Client: The target is an ESAT-6-like protein from Streptomyces: MPTSGYSYSTDDVRNGASILLSNHAAFLDEINSLENQVLQSTSGWQGASGDAFRLTIQNIRKHLDETARGIEMTSQHLSALADDVEEEDSATAGRFQQLG

The starting minibinder is: MSDKELKKIAKKLRRILIRQFFQKILQKKQLAKFRGTPFEEVKEEEKEDVDRFERKVEKYFKTNIEKDGQDNEFLKRFYENLKEIIKEKREMVE

Folding the sequences together gives this model.
Amino acid sequence: MPTSGYSYSTDDVRNGASILLSNHAAFLDEINSLENQVLQSTSGWQGASGDAFRLTIQNIRKHLDETARGIEMTSQHLSALADDVEEEDSATAGRFQQLG
Amino acid sequence: MSDKELKKIAKKLRRILIRQFFQKILQKKQLAKFRGTPFEEVKEEEKEDVDRFERKVEKYFKTNIEKDGQDNEFLKRFYENLKEIIKEKREMVE
Repeated sequence: MPTSGYSYSTDDVRNGASILLSNHAAFLDEINSLENQVLQSTSGWQGASGDAFRLTIQNIRKHLDETARGIEMTSQHLSALADDVEEEDSATAGRFQQLG
Repeated sequence: MSDKELKKIAKKLRRILIRQFFQKILQKKQLAKFRGTPFEEVKEEEKEDVDRFERKVEKYFKTNIEKDGQDNEFLKRFYENLKEIIKEKREMVE
């Protein structure tokens, strides 16, 4: 267990990123379910008002997709930070192997 | 489309928007903790995001309801549900 005086662990960072990615997939499922429900519920609703409702849902869907991509990117940043810490630990271990 | 169907759609939409927003805030809090930046910066960023979402929603409804000039009681009720969701998001970052 490497400890260099800083109190957080790469396992905690990776676990947080994994939870975020799992929640992201669940949100995508819920978004798809919502859009399918809208299509079913409005199939007989024709005209400008029905088109406006469906288009509003599509625009909200785009907002949700943008937020989901942002969450995904932040999860990648967290994983990259964990990777950087682990690379520093491995480099330190390699230098000690040269001594033995 | 019935009032019951509208309420189901609005309820599901509220759940998705609020949970996703809450997760985004938690994620940014974790990143800020790791970088040593204050959580208040996260709150200010998310207040601005809520304001942007509200502006998009208002622009869309003004474009589609006011231009049509027709009685769109259903769209008005749906818009009121969205305003309640926006109020709830705003309370989370206050």

Consultant: Every structure and every shift in binding discussed here comes from prediction, not measurement.

Client: What happens with isoleucine in place of Gln20 and asparagine in place of Gln30, in the binder's first helix?

Consultant: The modelled interface deteriorates sharply, so the starting sequence remains the working design. Gln20 lies against target Phe27, Leu64 and Thr67 and hydrogen-bonds to the Leu64 backbone, while Gln30 only grazes the target. Isoleucine cannot make that bond, which may matter, but the variant has no reliable placement to inspect.

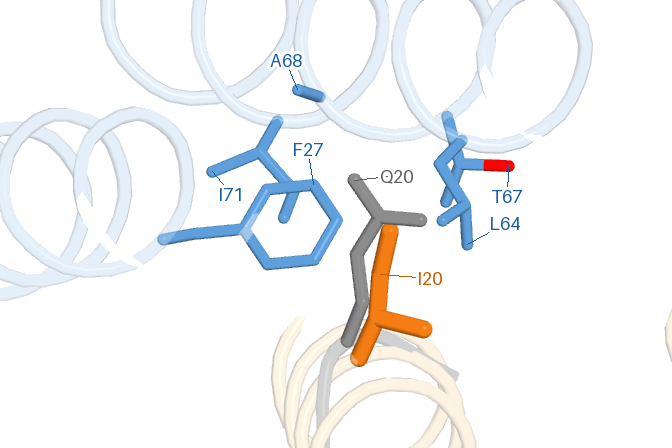
Isoleucine (orange) in place of Gln20 (gray), with target residues including Phe27, Leu64 and Thr67 in blue. Each close-up shows one of several predicted models, with close polar atoms joined by dashes; the text counts only contacts that most of the models share.

Client: And glutamate in place of Arg15, tyrosine in place of Arg19 and isoleucine in place of Leu75?

Consultant: This step is predicted to diminish binding and is dropped. Both first-helix arginines lose salt bridges to target Glu30, although Tyr19 still meets target Phe27. In the third helix, Ile75 loses leucine's contact with target Phe53. Lost charge pairing is a plausible cause.

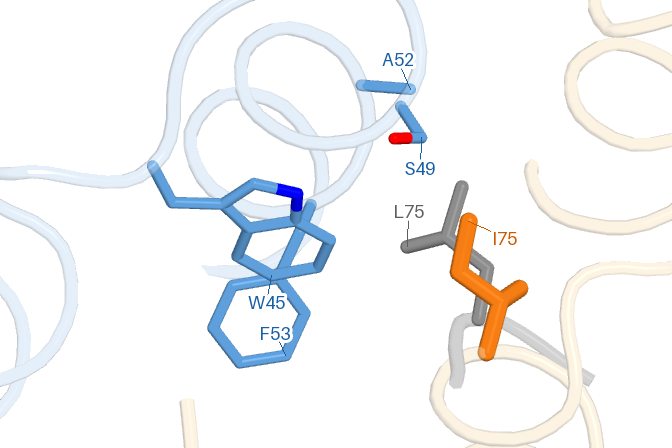
Isoleucine in place of Leu75, near target Ser49 and Phe53.

Client: What about aspartate in place of Leu31 and arginine in place of Lys56?

Consultant: The pair is computed to be unfavorable and is set aside. Arg56, in the second helix, gains a salt bridge to target Glu66, but Asp31 loses target Thr74 and puts a charge against nonpolar Leu78, perhaps outweighing that gain.

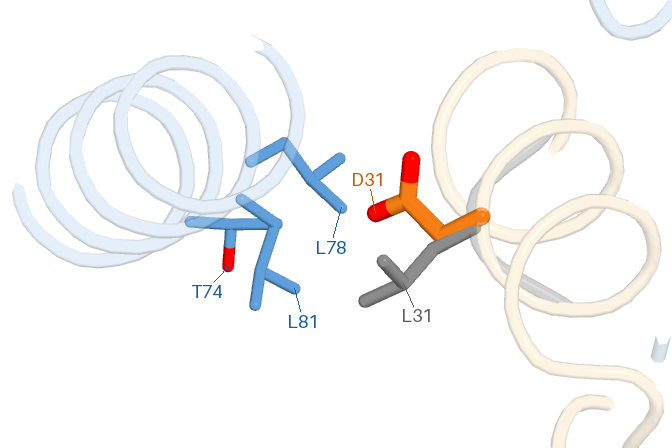
Aspartate in place of Leu31, near target Thr74 and Leu78.

Client: How do glutamate in place of Gln27 and asparagine in place of Leu75 fare?

Consultant: Predicted binding is about the same, so the working design stands. Glu27 still hydrogen-bonds to target Ser75 and trades Ile71 for Leu78. Asn75 merely brushes target Ser49 and Phe53, where leucine rests firmly.

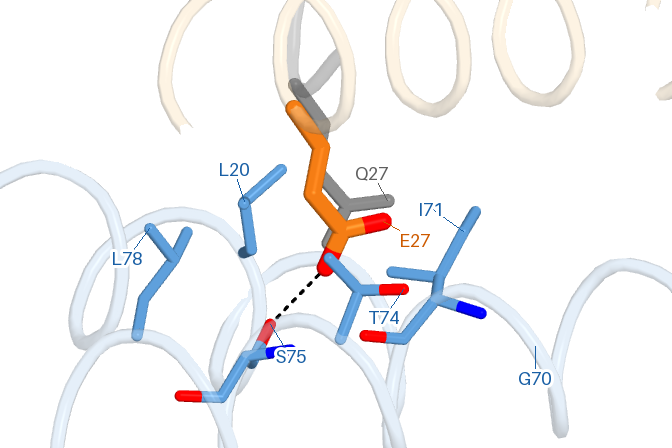
Glutamate in place of Gln27, near target Ile71, Ser75 and Leu78.

Client: Next is tryptophan in place of Tyr60, with isoleucine in place of Lys67. What follows?

Consultant: The modelled interface improves, and both substitutions enter the working design. In the second helix, Tyr60 touches target Leu55, whereas the larger tryptophan reaches Asn59 and Ile60. Ile67, in a loop, finds target Ala48, where lysine has no lasting partner. Either could help by covering nonpolar surface.

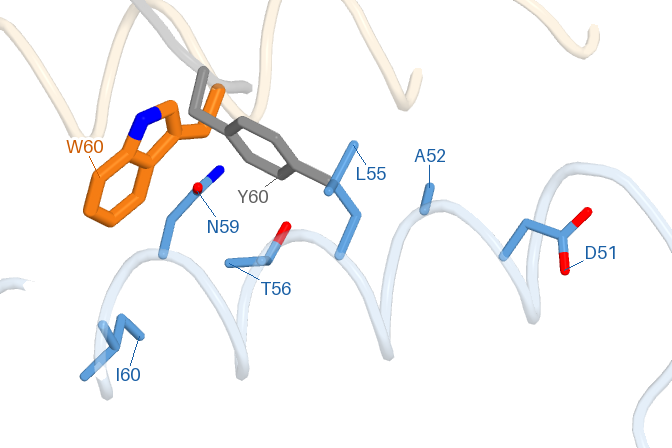
Tryptophan in place of Tyr60, near target Leu55, Asn59 and Ile60.

Client: What of lysine in place of Arg19, tryptophan in place of Phe34 and glutamate in place of Trp60?

Consultant: Together they are predicted to diminish binding greatly, and none is kept. Lys19 preserves the salt bridge to target Glu30, and Trp34 still touches target Leu81 while changing its other neighbors. Glu60 hydrogen-bonds to target Asn59 but gives up Ile60. Losing that ring is one possible cause, though it is not isolated.

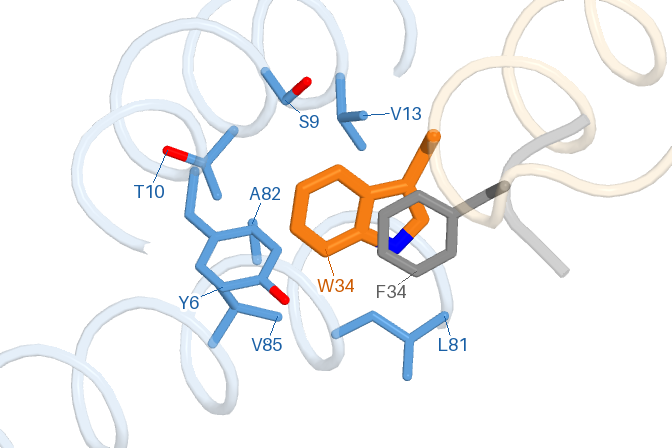
Tryptophan in place of Phe34, near target Val13, Leu81 and Val85.

Client: And leucine in place of Gln27, methionine in place of Phe74 and leucine in place of Phe78?

Consultant: This step is predicted to boost binding, and all three carry forward. Leu27 forfeits glutamine's hydrogen bonds but nestles among target Leu20, Ile71, Thr74 and Ser75, a partly nonpolar patch that may suit it. In the third helix, Met74 retains target Trp45 and Phe53, while binder Leu78 keeps target Phe53 and loses Ile57.

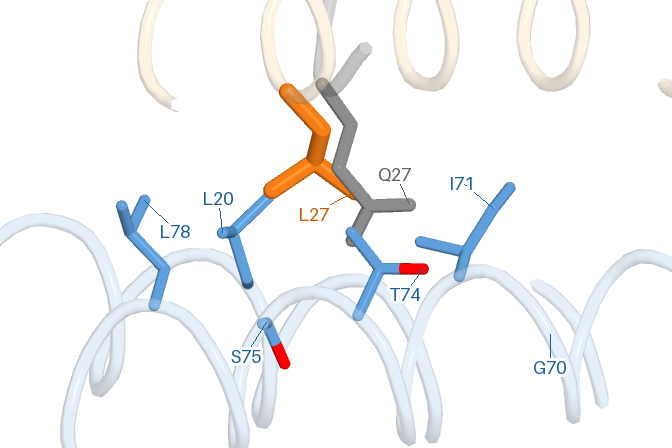
Leucine in place of Gln27, near target Leu20, Ile71 and Thr74.

Client: Suppose we have lysine in place of Leu27 and aspartate in place of Asn64?

Consultant: That is computed to be highly unfavorable and is discarded. No dependable bound structure emerges. Lysine would bring charge beside target Leu20 and Ile71, and aspartate might disturb the hydrogen bond from second-helix Asn64 to target Thr56.

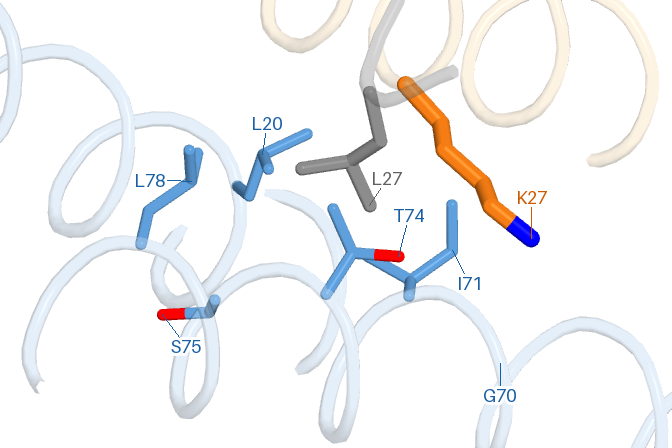
Lysine in place of Leu27, near target Leu20 and Ile71.

Client: What comes of tryptophan in place of Leu26 and histidine in place of Phe39?

Consultant: The computed effect is favorable, and the working design takes both. Leu26 has no persistent target contact, but tryptophan extends from the first helix to target Val13, Gly16, Leu20 and Leu78. Glycine's lack of a side chain probably leaves room for the ring. Binder position 39 stays off the interface, making tryptophan the likelier, though unproven, contributor.

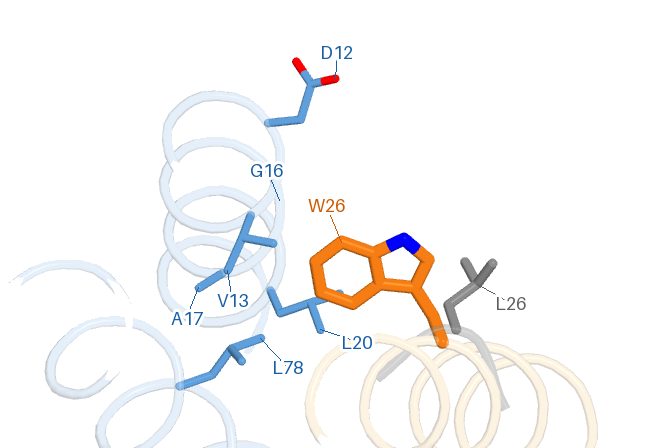
Tryptophan in place of Leu26, near target Val13, Gly16 and Leu20.

Client: How about proline in place of Ile16 and arginine in place of Leu75?

Consultant: The modelled interface deteriorates severely, so neither stays. The variant cannot be placed with confidence. Ile16 sits among target Phe27, Glu30, Ile31, Leu34 and Leu64, and proline probably distorts the helix there. Arginine would also put charge where Leu75 now meets target Ala52, Phe53 and Thr56.

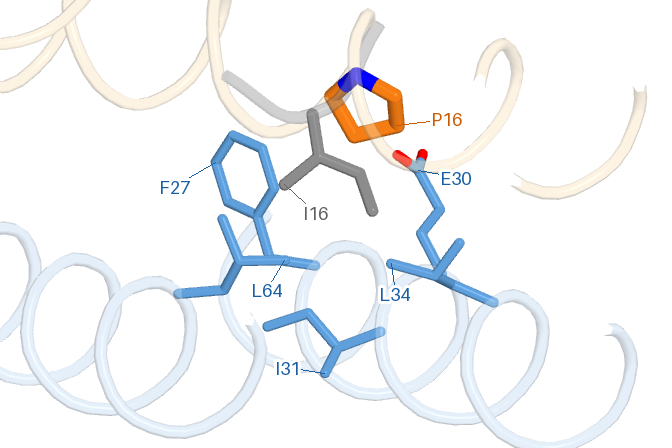
Proline in place of Ile16, overlaid on the earlier pose near target Phe27, Ile31 and Leu34.

Client: And glutamine in place of Met1, with leucine in place of Lys56?

Consultant: The step is computed to be roughly neutral and is not adopted. Gln1 lets go of target Ser41, Trp45 and Phe53, and Leu56 touches target His63 without lysine's hydrogen bond. Those contacts may be dispensable, or offset by a regained salt bridge from binder Arg15 to target Glu30.

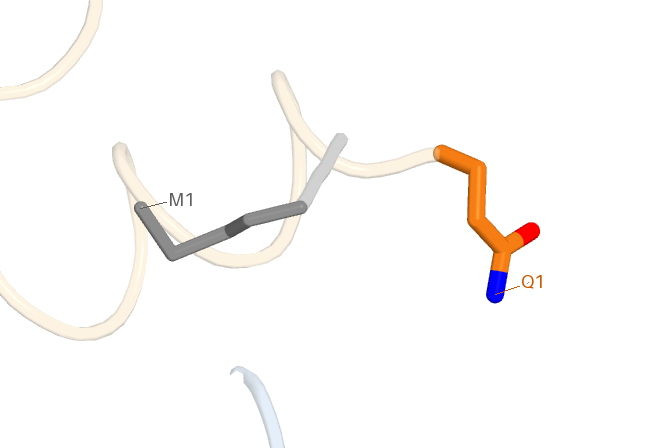
Glutamine in place of Met1, with the old binder overlaid on the new pose.

Client: What do leucine in place of Ile9 and glutamate in place of Leu31 do?

Consultant: Predicted binding hardly moves, leaving the working design as it is. In the first helix, Leu9 keeps target Val38 and exchanges Gln37 for Leu34 and Phe53. Glu31 only skims target Leu78, so gains and losses may cancel.

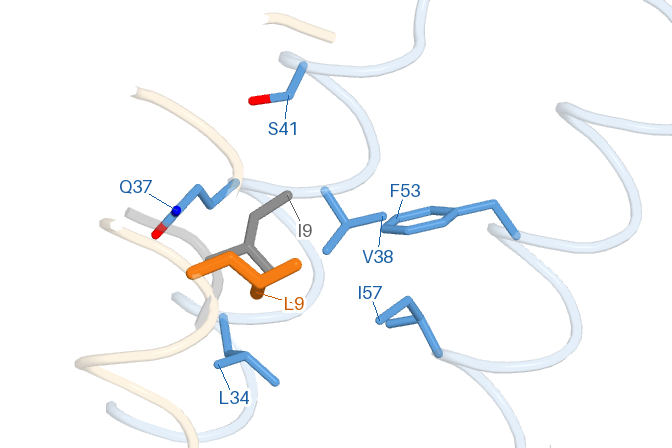
Leucine in place of Ile9, near target Leu34, Val38 and Phe53.

Client: What about tryptophan in place of Gln20 and leucine in place of Asn64?

Consultant: They are predicted to diminish binding substantially and are rejected. Trp20 hydrogen-bonds to target Thr67 but loses the Leu64 backbone bond and the Ile71 contact. Binder Leu64 cannot reproduce asparagine's bond to target Thr56. Both sites may prefer a compact amide.

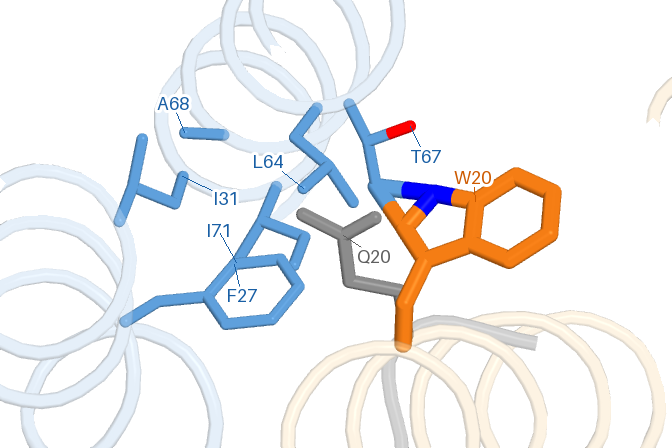
Tryptophan in place of Gln20, near target Phe27, Leu64 and Thr67.

Client: And isoleucine in place of Gln23, with histidine in place of Phe61?

Consultant: Here the modelled interface deteriorates markedly, and the working design is unchanged. Ile23 trades target Leu20 and Phe27 for Asn23 and Ile71, while the more polar His61, in the second helix, loses target Thr56. The whole binder shifts, suggesting that one or both original residues help seat it.

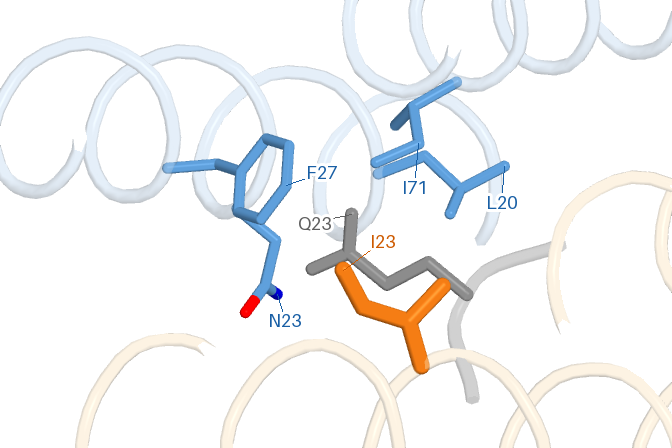
Isoleucine in place of Gln23, near target Leu20, Asn23 and Phe27.

Client: How does aspartate in place of Leu13 fare alongside tyrosine in place of Asn64?

Consultant: The combination is computed to be very unfavorable and is dropped. Without a trustworthy bound structure, the cause is uncertain. Leu13 lies against target Leu34, Ile60 and Leu64, where burying a charge should be costly, and tyrosine may be too bulky beside target Ala52 and Thr56.

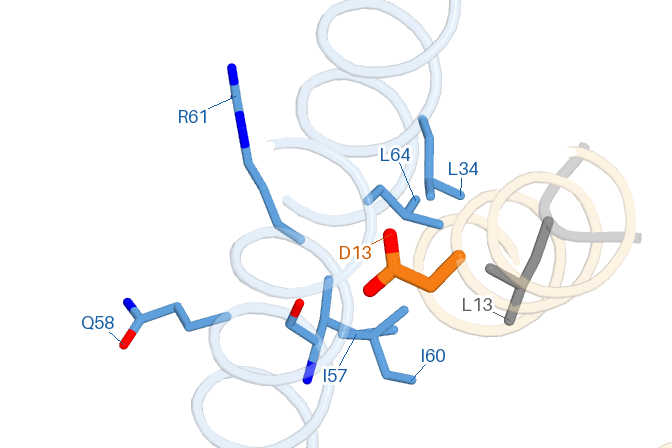
Aspartate in place of Leu13, overlaid on the earlier pose near target Leu34, Ile60 and Leu64.

Client: What happens with isoleucine in place of Leu27, aspartate in place of Asn64 and tyrosine in place of Asn72?

Consultant: This step is predicted to diminish binding drastically and is not retained. Its placement is also unreliable. Isoleucine is nonpolar but branches closer to the backbone than leucine, so it may fit differently. The other substitutions endanger hydrogen bonds from Asn64 to target Thr56 and from loop residue Asn72 to the target Ser49 backbone.

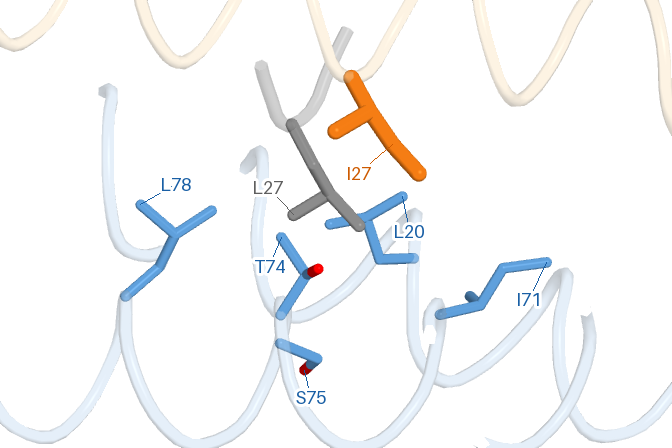
Isoleucine in place of Leu27, near target Leu20, Ile71 and Ser75.

Client: And methionine in place of Trp26, leucine in place of Asn64 and phenylalanine in place of Met74?

Consultant: The modelled interface deteriorates, so these are left out. Met26 holds none of tryptophan's contacts, and binder Leu64 keeps target Ala52 but lacks the Thr56 bond. Phe74 touches target Trp45 and Phe53 just as methionine does, which points toward the other two substitutions.

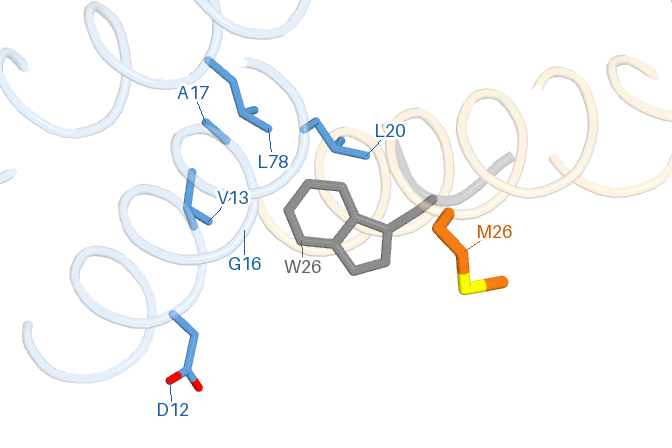
Methionine in place of Trp26, near target Val13, Gly16 and Leu20.

Client: What of tryptophan in place of Gln20, asparagine in place of Gln23 and phenylalanine in place of Lys24?

Consultant: The set is computed to be strongly unfavorable and is discarded. Trp20 again lacks the bond to the target Leu64 backbone. The shorter binder Asn23 bonds to target Asn23 but leaves Leu20 and Phe27. Phe24 loses target Thr67 and scarcely reaches Ile71, so larger rings seem to fit this stretch poorly.

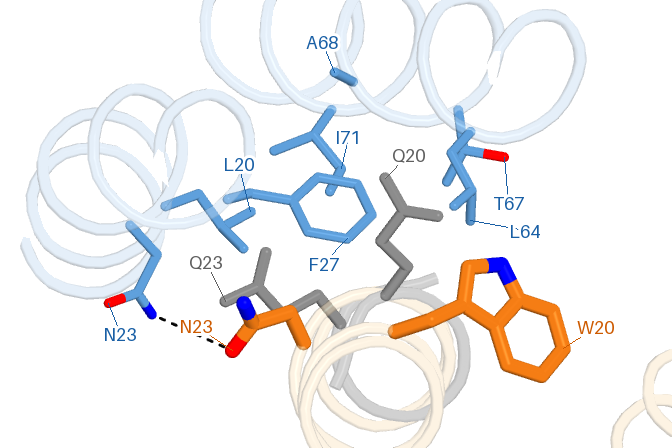
Tryptophan in place of Gln20 and asparagine in place of Gln23, near target Asn23, Phe27 and Thr67.

Client: Which design comes out best overall?

Consultant: The working design, carrying Trp26, Leu27, His39, Trp60, Ile67, Met74 and Leu78, is predicted to bind far better than the start, with a confidently modelled interface. Its sequence is: MSDKELKKIAKKLRRILIRQFFQKIWLKKQLAKFRGTPHEEVKEEEKEDVDRFERKVEKWFKTNIEIDGQDNEMLKRLYENLKEIIKEKREMVE

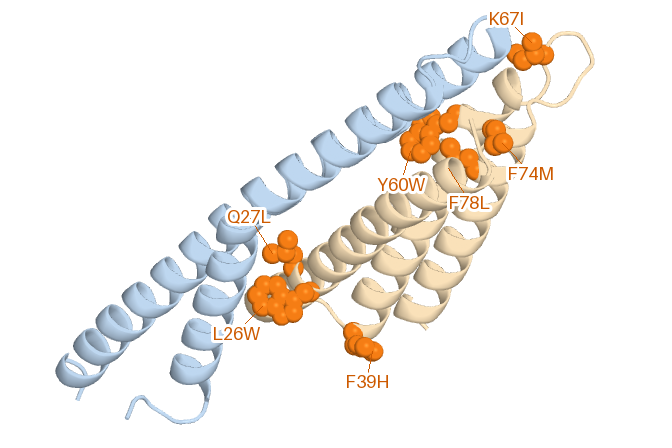
The final complex, with the target pale blue, the binder pale orange and side chains that differ from the start as orange spheres.

Client: What does this target want from a binder?

Consultant: The predictions favor a long first helix with nonpolar Leu13 and Ile16 against target Leu34 and Leu64, a broad ring at position 26 over target Val13 and Gly16, and leucine at 27 beside target Leu20 and Ile71. Elsewhere on the binder, they favor aromatics at 60 and 61, isoleucine at 67, and nonpolar third-helix residues facing target Trp45 and Phe53.

They also favor keeping specific polar partners: a positive charge at binder position 19 for target Glu30, Gln20 for the target Leu64 backbone, Gln23 beside target Phe27, and Asn64 for target Thr56. Binder positions 1 and 9 appear more tolerant. The predictions argue against proline within the first helix, aspartate at 13, lysine at 27, glutamate at 60, and replacing the amides at 20, 23 and 64. Because the substitutions come in groups, each of these preferences remains an inference.